Substitutions in a minibinder against Cas4

The target was the CRISPR-associated exonuclease Cas4 from Methanocaldococcus jannaschii: MENYLEEELIIGGIEINYLYVCKTKLWYFVRGITMEQESDFVDLGKFLHEKSYFGEEKEVQIGSIKIDFIKKRDVIEIHEVKRGKQMEKAHIMQVLYYIYYLNSLGIKSKAILHYPKLKEIKEIELKENNKEEIKRAIKEIEYIKSLKEPPEPIYQKICKNCAYYELCFI

The starting design was an 87-residue minibinder: GRRKVKLEIERYESKKGTVIELTIDGEIVRFVNAEDELVEVIADLIEYLNPENRRKARKLYEKYRDKGESGVLYVLIIVDRLLPREN

This is the structural model for those sequences.
């Protein structure tokens, strides 16, 4: 029988990622100026809402992240292939958030990050300290959403390649 | 004189399509699937910029025009910030 998920998890994984990259970037993103990717919460939520229909496509793709639901076991795998470890913390927090969200729905999951150029594989599972950090991140995102003006941008070397550069430093 | 364009931007999906709300001088203006109208606003405002800033704005428009309404809003915010200000 279907379960109506009027969930309080209204934050997308991309918002978590951006929080750990730059609060100013996050502010513009949550205001609807989407320069790199769209919100991912709709895609994941829609797929899970349709879970009783396991058709031939059993994956959700969110940018470079693949969530593989075709496993018959009770642990869902989140896979991503990365070229290197730039912004690794932001990415790890994003996948931890997906695990957190899935776990809140009773779905066990883990993430597997592949670094082929480094010949490295990293497994990520949600731990209690991660849950506490995610809860704090959600509160901070809600605070950023409430701001009438963007946070004052702080120039960093990564800004030159940011899609939002001109909005910050014109 | 004074310039009072203070853009607050919200973008959301509705049954009628993508809605963009701008707050200009305290009034909310709604655009529904209205990319072309926003481009016309940019074109009008660009003419008030000094030559250097006009060139910057046109370059940014060409860079971001293929990003749909997000790209147009991006440029509109830039143009608004480049407009001459009076004290």
């Amino acid at each position: 029988m279907e379960n109506y998920l009027e969930e309080e998890l209204i934050i997308g994984g991309i918002e978590i990622n951006y929080l750990y990259v730059c609060k100013t970037k996050l502010w513009y993103f949550v205001r609807g100026i989407t320069m790199e990717q769209e919100s991912d919460f709709v895609d994941l939520g829609k797929f899970l809402h349709e879970k009783s229909y396991f058709g031939e496509e059993k994956e959700v793709q969110i940018g470079s992240i693949k969530i593989d639901f075709i496993k018959k076991r009770d642990v869902i795998e989140i896979h991503e292939v990365k070229r290197g470890k730039q912004m690794e913390k932001a990415h790890i927090m994003q996948v931890l958030y997906y695990i957190y969200y899935l776990n809140s729905l009773g779905i066990k999951s883990k993430a597997i990050l592949h670094y082929p150029k480094l010949k490295e594989i990293k497994e990520i599972e949600l731990k209690e300290n991660n849950k506490e950090e995610i809860k704090r991140a959600i509160k901070e995102i809600e605070y950023i959403k409430s701001l009438k003006e963007p946070p004052e941008p702080i120039y960093q070397k990564i800004c030159k390649n940011c899609a939002y550069y001109e909005l910050c430093f014109i | 004189g004074r310039r009072k364009v203070k853009l607050e931007i919200e973008r959301y999906e509705s049954k009628k399509g993508t809605v963009i709300e701008l707050t200009i001088d305290g009034e909310i203006v709604r655009f529904v699937n209205a990319e072309d109208e926003l481009v016309e606003v940019i074109a009008d405002l660009i003419e008030y910029l000094n030559p250097e800033n006009r060139r910057k704005a046109r370059k940014l428009y060409e860079k971001y025009r293929d990003k749909g309404e997000s790209g147009v809003l991006y440029v509109l915010i830039i143009v608004d910030r480049l407009l001459p200000r009076e004290n």

The site on Cas4 consisted mainly of two stretches, Trp27 to Met35 and Ala163 to Ile170. They offered hydrophobic side chains, accessible backbone groups and the acidic Glu166, while a separate loop supplied Glu149. The binder faced them chiefly with its second and third helices. All structures and outcomes here came from prediction, and none was measured. Each step altered the best design so far, called the reference, and was compared with it.

Step 1 was E10G+S70K+Y74R. Binder Glu10, in the first strand, had no steady target contact. In the third helix, Ser70 hydrogen-bonded to target Gly32 and Thr34, while Tyr74 lay against target Ile33, Met35, Tyr164, Glu166 and Leu167. When it came to this combination, predicted binding got worse. No reliable binding arrangement emerged, and the reference stayed. Putting a charge in the tyrosine's largely hydrophobic surroundings was a plausible cause, but the three effects could not be separated.

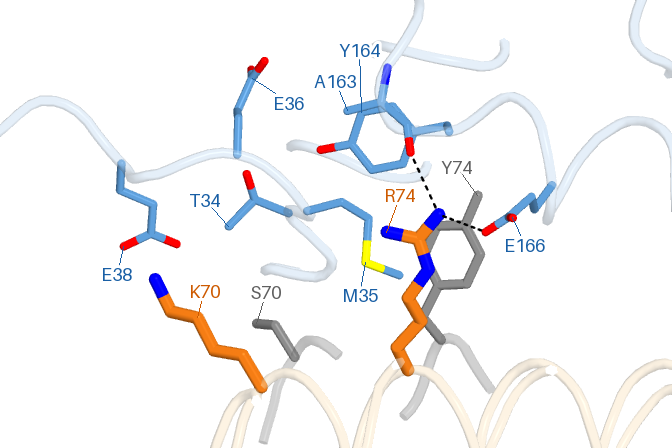
Y74R and S70K are shown with target residues including Thr34, Met35, Tyr164 and Glu166, with old side chains gray, new ones orange and target residues blue. Dashes in these pictures mark polar contacts in a single prediction; the discussion ignores those that don't recur across predictions.

Step 2, K67V, changed a binder loop lysine that only grazed target Met35. The modelled interaction between the target and this variant was essentially unaffected, so the substitution was not kept. Valine grazed Met35 too, which suggested that the lysine's charge mattered little. Elsewhere, binder Arg11 lost contact with target Gly32 and binder Tyr64 lost its hydrogen bond to target Glu166, at no evident net cost.

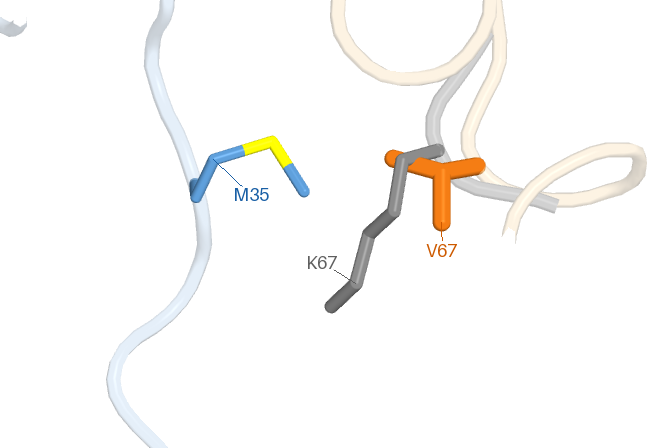
K67V is shown beside target Met35.

Step 3, L73V, shortened a leucine in the binder's third helix that had no consistent target contact. The variant was compared with the reference, and its predicted binding was judged worse. It could not be placed on the target with confidence. The contacts did not explain this, though valine is less suited to helices and may have unsettled the one carrying Ser70 and Tyr74.

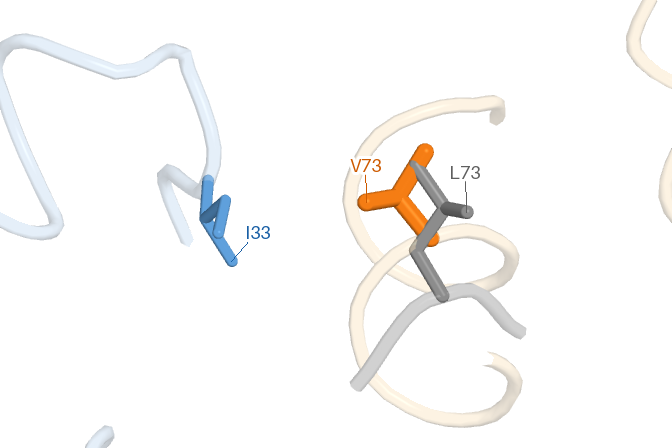
L73V is shown beside target Ile33.

Step 4, L60K, replaced a leucine in the binder's second helix that rested against target Glu166. Applied to this binder, L60K was predicted to be detrimental to binding, and the arrangement of the complex became uncertain. A lysine near a glutamate can look attractive, but the leucine's nonpolar packing was probably worth more than a possible charge pair.

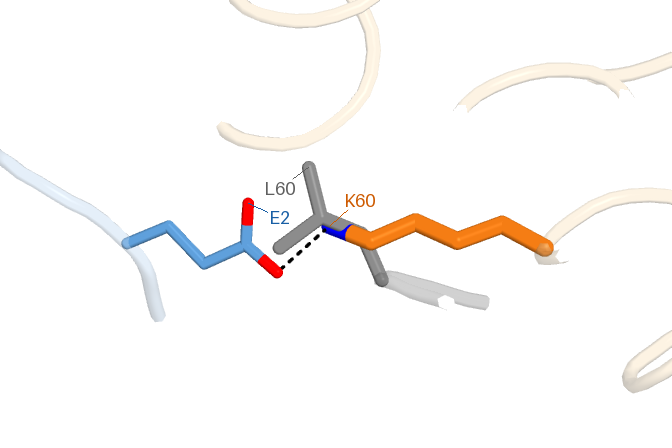
L60K is shown with target Glu2, the old binder overlaid on the new pose.

Step 5, K67I, returned to the binder loop lysine that brushed target Met35. Put simply, K67I was expected to make the binder stick less tightly. It gave no dependable model of the complex. Valine, just one carbon smaller, had been tolerated here, and the contacts offered no explanation for the difference.

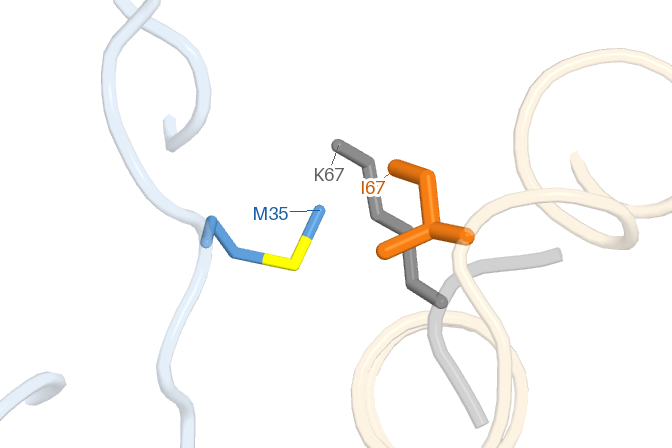
K67I is shown beside target Met35.

Step 6 was R11E+Y64K+I77V. Binder Arg11, in the first strand, hydrogen-bonded to the backbone of target Gly32. Tyr64, in the second helix, touched target Met35 and Glu166, and Ile77, in the third, touched target Leu167. I'd call this combination a predicted loser for binding. Its position on the target was unresolved. The charge reversal, the lost ring or the smaller hydrophobic side chain could each have contributed.

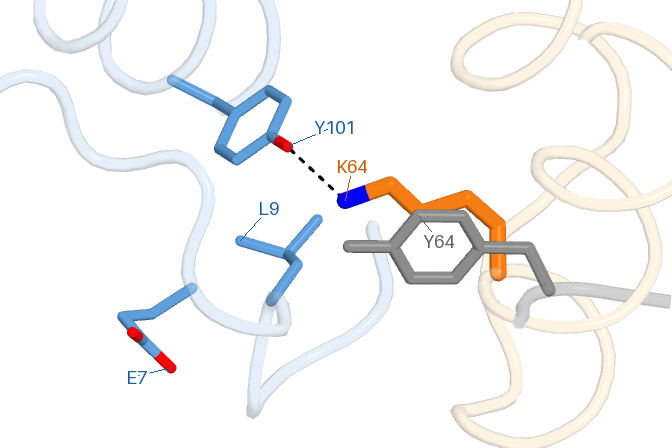
Y64K is shown with target Glu7, Leu9 and Tyr101, the old binder overlaid on the new pose.

Step 7, Y74L, changed binder Tyr74 alone. Besides packing against both stretches of the site, this tyrosine hydrogen-bonded to target Glu166 and the backbone of Ala163. With Y74L, computed binding to the target got worse, and no trustworthy arrangement remained. Hydrophobic character alone was apparently insufficient, since leucine has neither the broad ring nor the hydroxyl group.

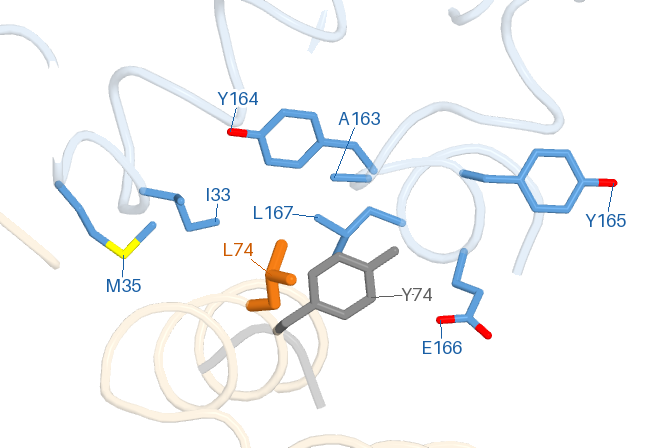
Y74L is shown among target Ile33, Met35 and Ala163 through Leu167.

Step 8, I9E, replaced an isoleucine in the binder's first strand that lightly touched target Arg31. The predicted interaction between the target and this variant suffered. The model was too uncertain to show any pairing with Arg31. So faint a contact hardly explained the loss, and the isoleucine may instead have supported the binder's own fold.

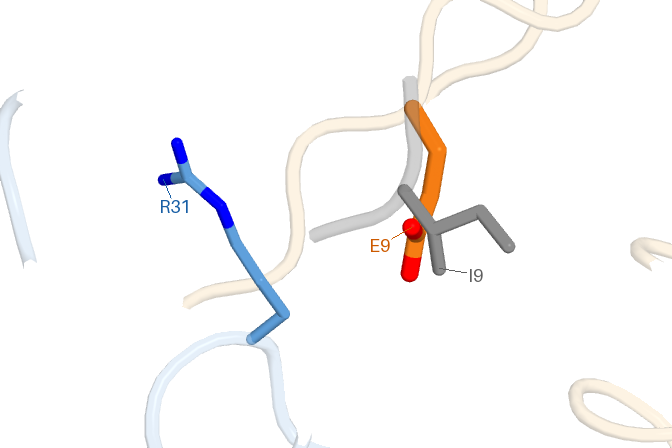
I9E is shown beside target Arg31.

Step 9 was K6R+L7K+R81K. Binder Lys6, in a loop, formed a salt bridge with target Glu149, while Leu7, in the first strand, had no steady target contact. Arg81, in the third helix, hydrogen-bonded to target Tyr28 and the backbone of Leu167. Set against the reference, still the starting design, the variant was judged worse in predicted binding. It had no reliable placement, and this step alone could not identify the responsible substitution.

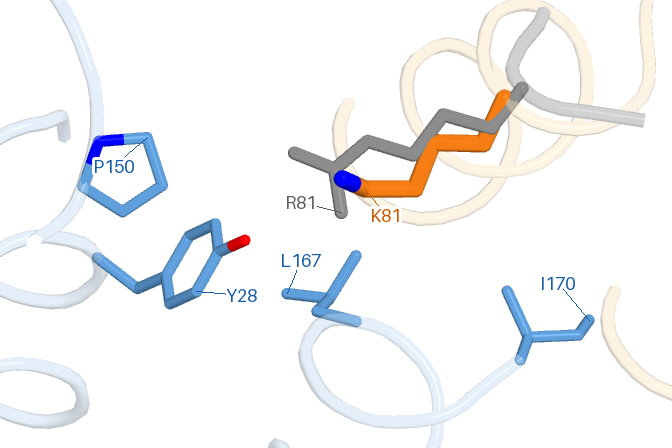
R81K is shown with target Tyr28, Pro150, Leu167 and Ile170.

Step 10, R11V, changed only binder Arg11, which lay against target Gly32 and hydrogen-bonded to its backbone. In this binder, R11V was predicted to harm binding, and it left the complex poorly defined. Valine lacks arginine's reach and positive charge, either of which may have mattered. The Gly32 contact was unlikely to be the whole story, because it had vanished harmlessly in step 2.

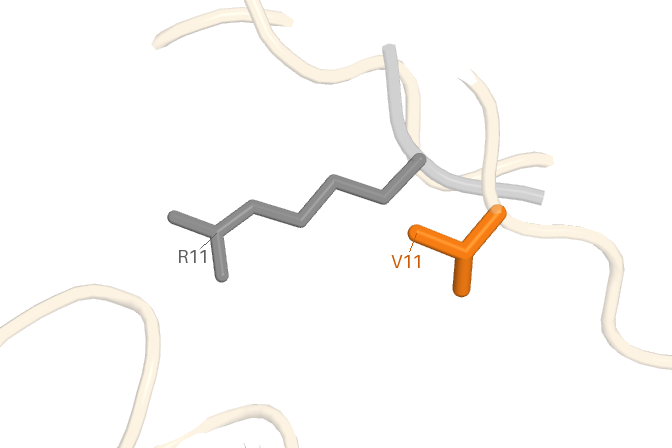
R11V is shown with the old binder overlaid on the new pose and no target residue near enough to draw.

Step 11 was R81K alone, replacing the binder arginine that bonded to target Tyr28 and Leu167. Put simply, R81K made the binder stick more tightly in the prediction, and the variant became the reference. Lys81 only skimmed target Tyr28, Leu167 and Ile170, so its contacts did not account for the gain. The result did suggest that the loss in step 9 involved K6R, L7K or both.

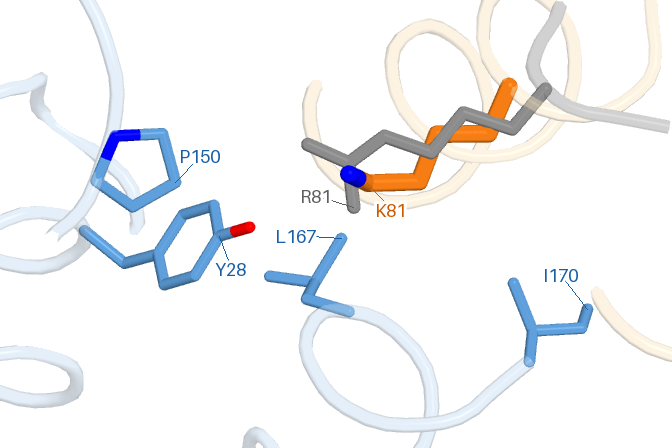
R81K is shown on its own with target Tyr28, Pro150, Leu167 and Ile170.

Step 12, I77F, enlarged an isoleucine in the binder's third helix that now rested on target Ile33 and Leu167. I'd call I77F a predicted winner for binding, and it was carried forward. Phe77 packed against target Trp27 and Ile33, its ring probably covering that hydrophobic surface more fully. Binder Lys56 and Leu73 gained contacts with target Ile170 and Gly32, respectively, and binder Lys81 bonded to the backbone of target Leu167. Meanwhile, binder Arg11 and Tyr64 lost hydrogen bonds, and Lys63 lost its salt bridge to target Glu166.

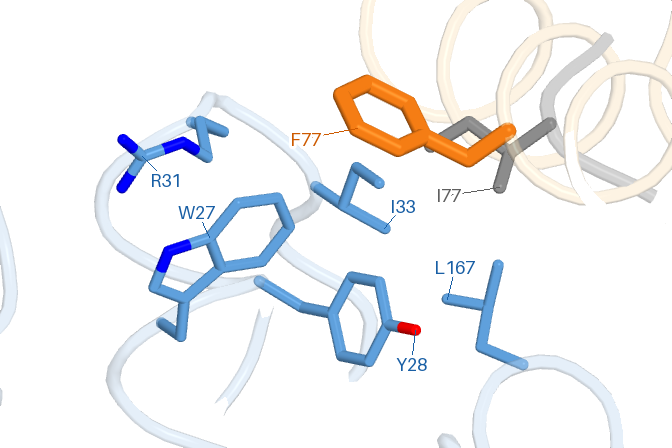
I77F is shown among target Trp27, Tyr28, Arg31, Ile33 and Leu167.

Step 13, P84K, replaced a proline late in the binder's third helix that had no steady target contact. When it came to P84K, predicted binding got better, and the substitution joined the reference. Lys84 formed a salt bridge with target Glu149, and binder Arg85 gained a hydrogen bond to the backbone of target Ile170. The charge pair likely helped, and removing proline may also have made the end of the helix more regular.

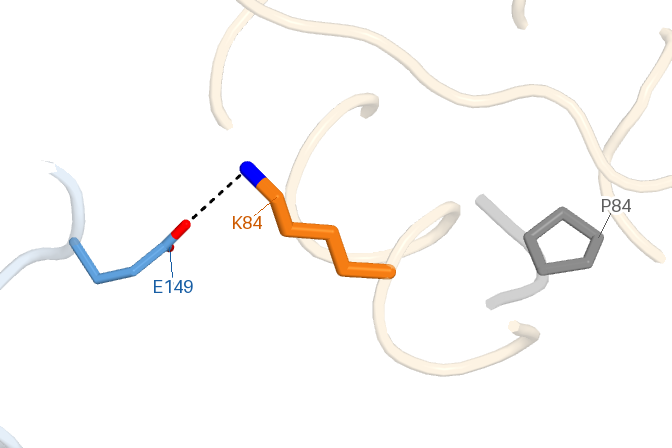
P84K is shown with target Glu149, the old binder overlaid on the new pose.

Step 14, T18R, changed a threonine in the binder's second strand that made no lasting contact with Cas4. The computed interaction was about the same, and the reference stayed. Arg18 found no steady partner on the target either, which probably explained the neutral result, although binder Arg11 stopped packing against target Gly32.

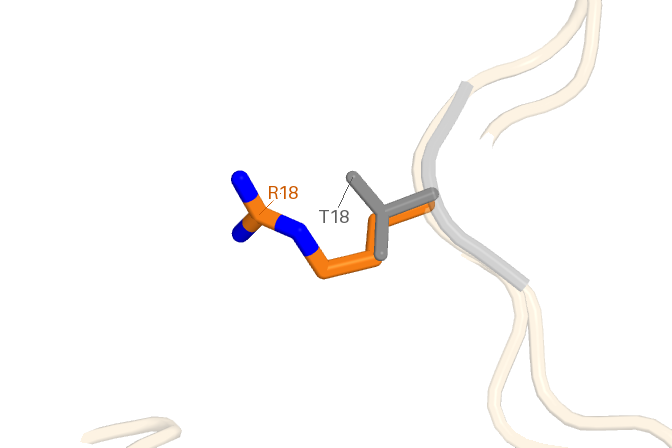
T18R is shown with no target residue near enough to draw.

Step 15, L73K, revisited binder Leu73, which by now lay against target Gly32 and Ile33. The variant was weighed against the reference, and its predicted binding was judged far worse, so leucine stayed. Lys73 touched the same residues. Among other shifts, binder Lys63 regained its salt bridge to target Glu166, while binder Ile78 lost its packing there. The likely cost was holding a charge against a nonpolar patch. Together with L73V, this suggested that both leucine's shape and its hydrophobicity mattered.

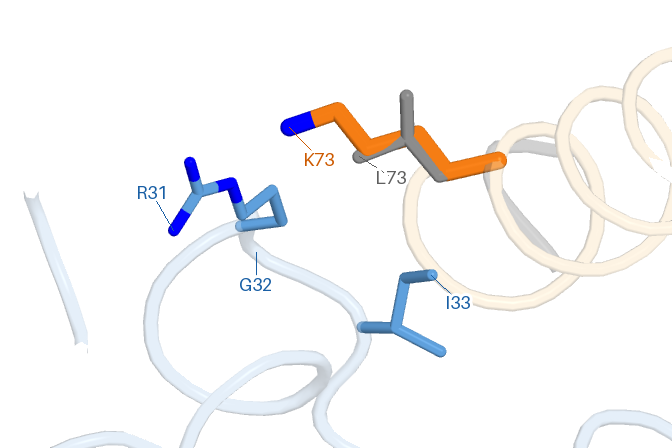
L73K is shown with target Arg31, Gly32 and Ile33.

Step 16 was T18R+V39L+I78A. Neither binder Thr18 nor Val39, in the first helix, had a steady target contact, whereas Ile78, in the third helix, pressed on target Glu166, Leu167 and Ile170. Applied together, the substitutions were predicted to benefit binding, and all were kept. Arg18 and Leu39 made no steady target contact, and Ala78 only brushed Leu167 and Ile170. Binder Leu60 now reached target Ile170, and binder Lys63 packed and paired with target Glu166, while Arg11 left target Gly32. The small alanine may have let the second helix settle closer. However, although T18R alone had been neutral, nothing separated I78A from V39L.

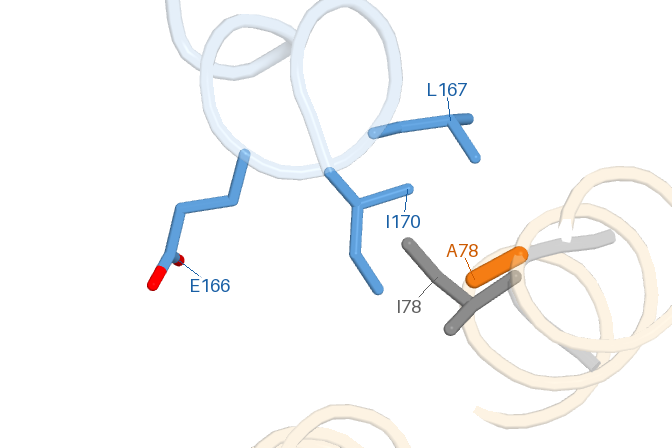
I78A is shown with target Glu166, Leu167 and Ile170.

The best design overall carried T18R+V39L+I77F+I78A+R81K+P84K. Its predicted binding was far better than that of the start, and its interface was modelled with confidence. Its sequence was: GRRKVKLEIERYESKKGRVIELTIDGEIVRFVNAEDELLEVIADLIEYLNPENRRKARKLYEKYRDKGESGVLYVLFAVDKLLKREN

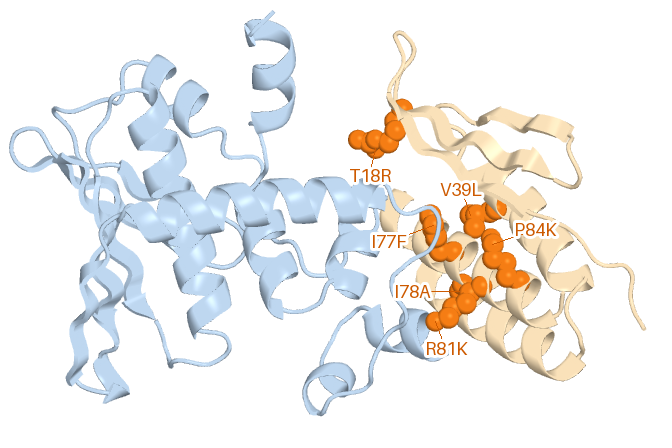
The whole final complex is shown with the target pale blue, the binder pale orange and the side chains that differ from the start as orange spheres.

Against this target, the predictions favored a binder helix with an aromatic and hydrophobic center. Binder Tyr74 spanned both stretches of the site and hydrogen-bonded to the target backbone. Phenylalanine at 77 covered target Trp27, Tyr28, Arg31 and Ile33 in the final design, and leucine at 73 covered target Gly32 and Ile33. From the neighboring helix, leucine at 60 met target Glu166 and Ile170. Binder Ser70 and Tyr64 added hydrogen bonds and alanine was accommodated at 78, though none of these three positions was tested alone.

Around that center, the predictions favored long, positively charged binder side chains: lysine at 84 for target Glu149, lysine at 81 for the backbone of target Leu167 and Cys168, and arginine at 11, which ended up against target Arg31. Binder Lys63, never varied, paired with target Glu166. The predictions disfavored charged replacements for the hydrophobic binder residues at 9, 60 and 73, even where an opposite charge lay nearby, along with valine at 11 or 73, isoleucine at 67, and loss of the tyrosine at 74.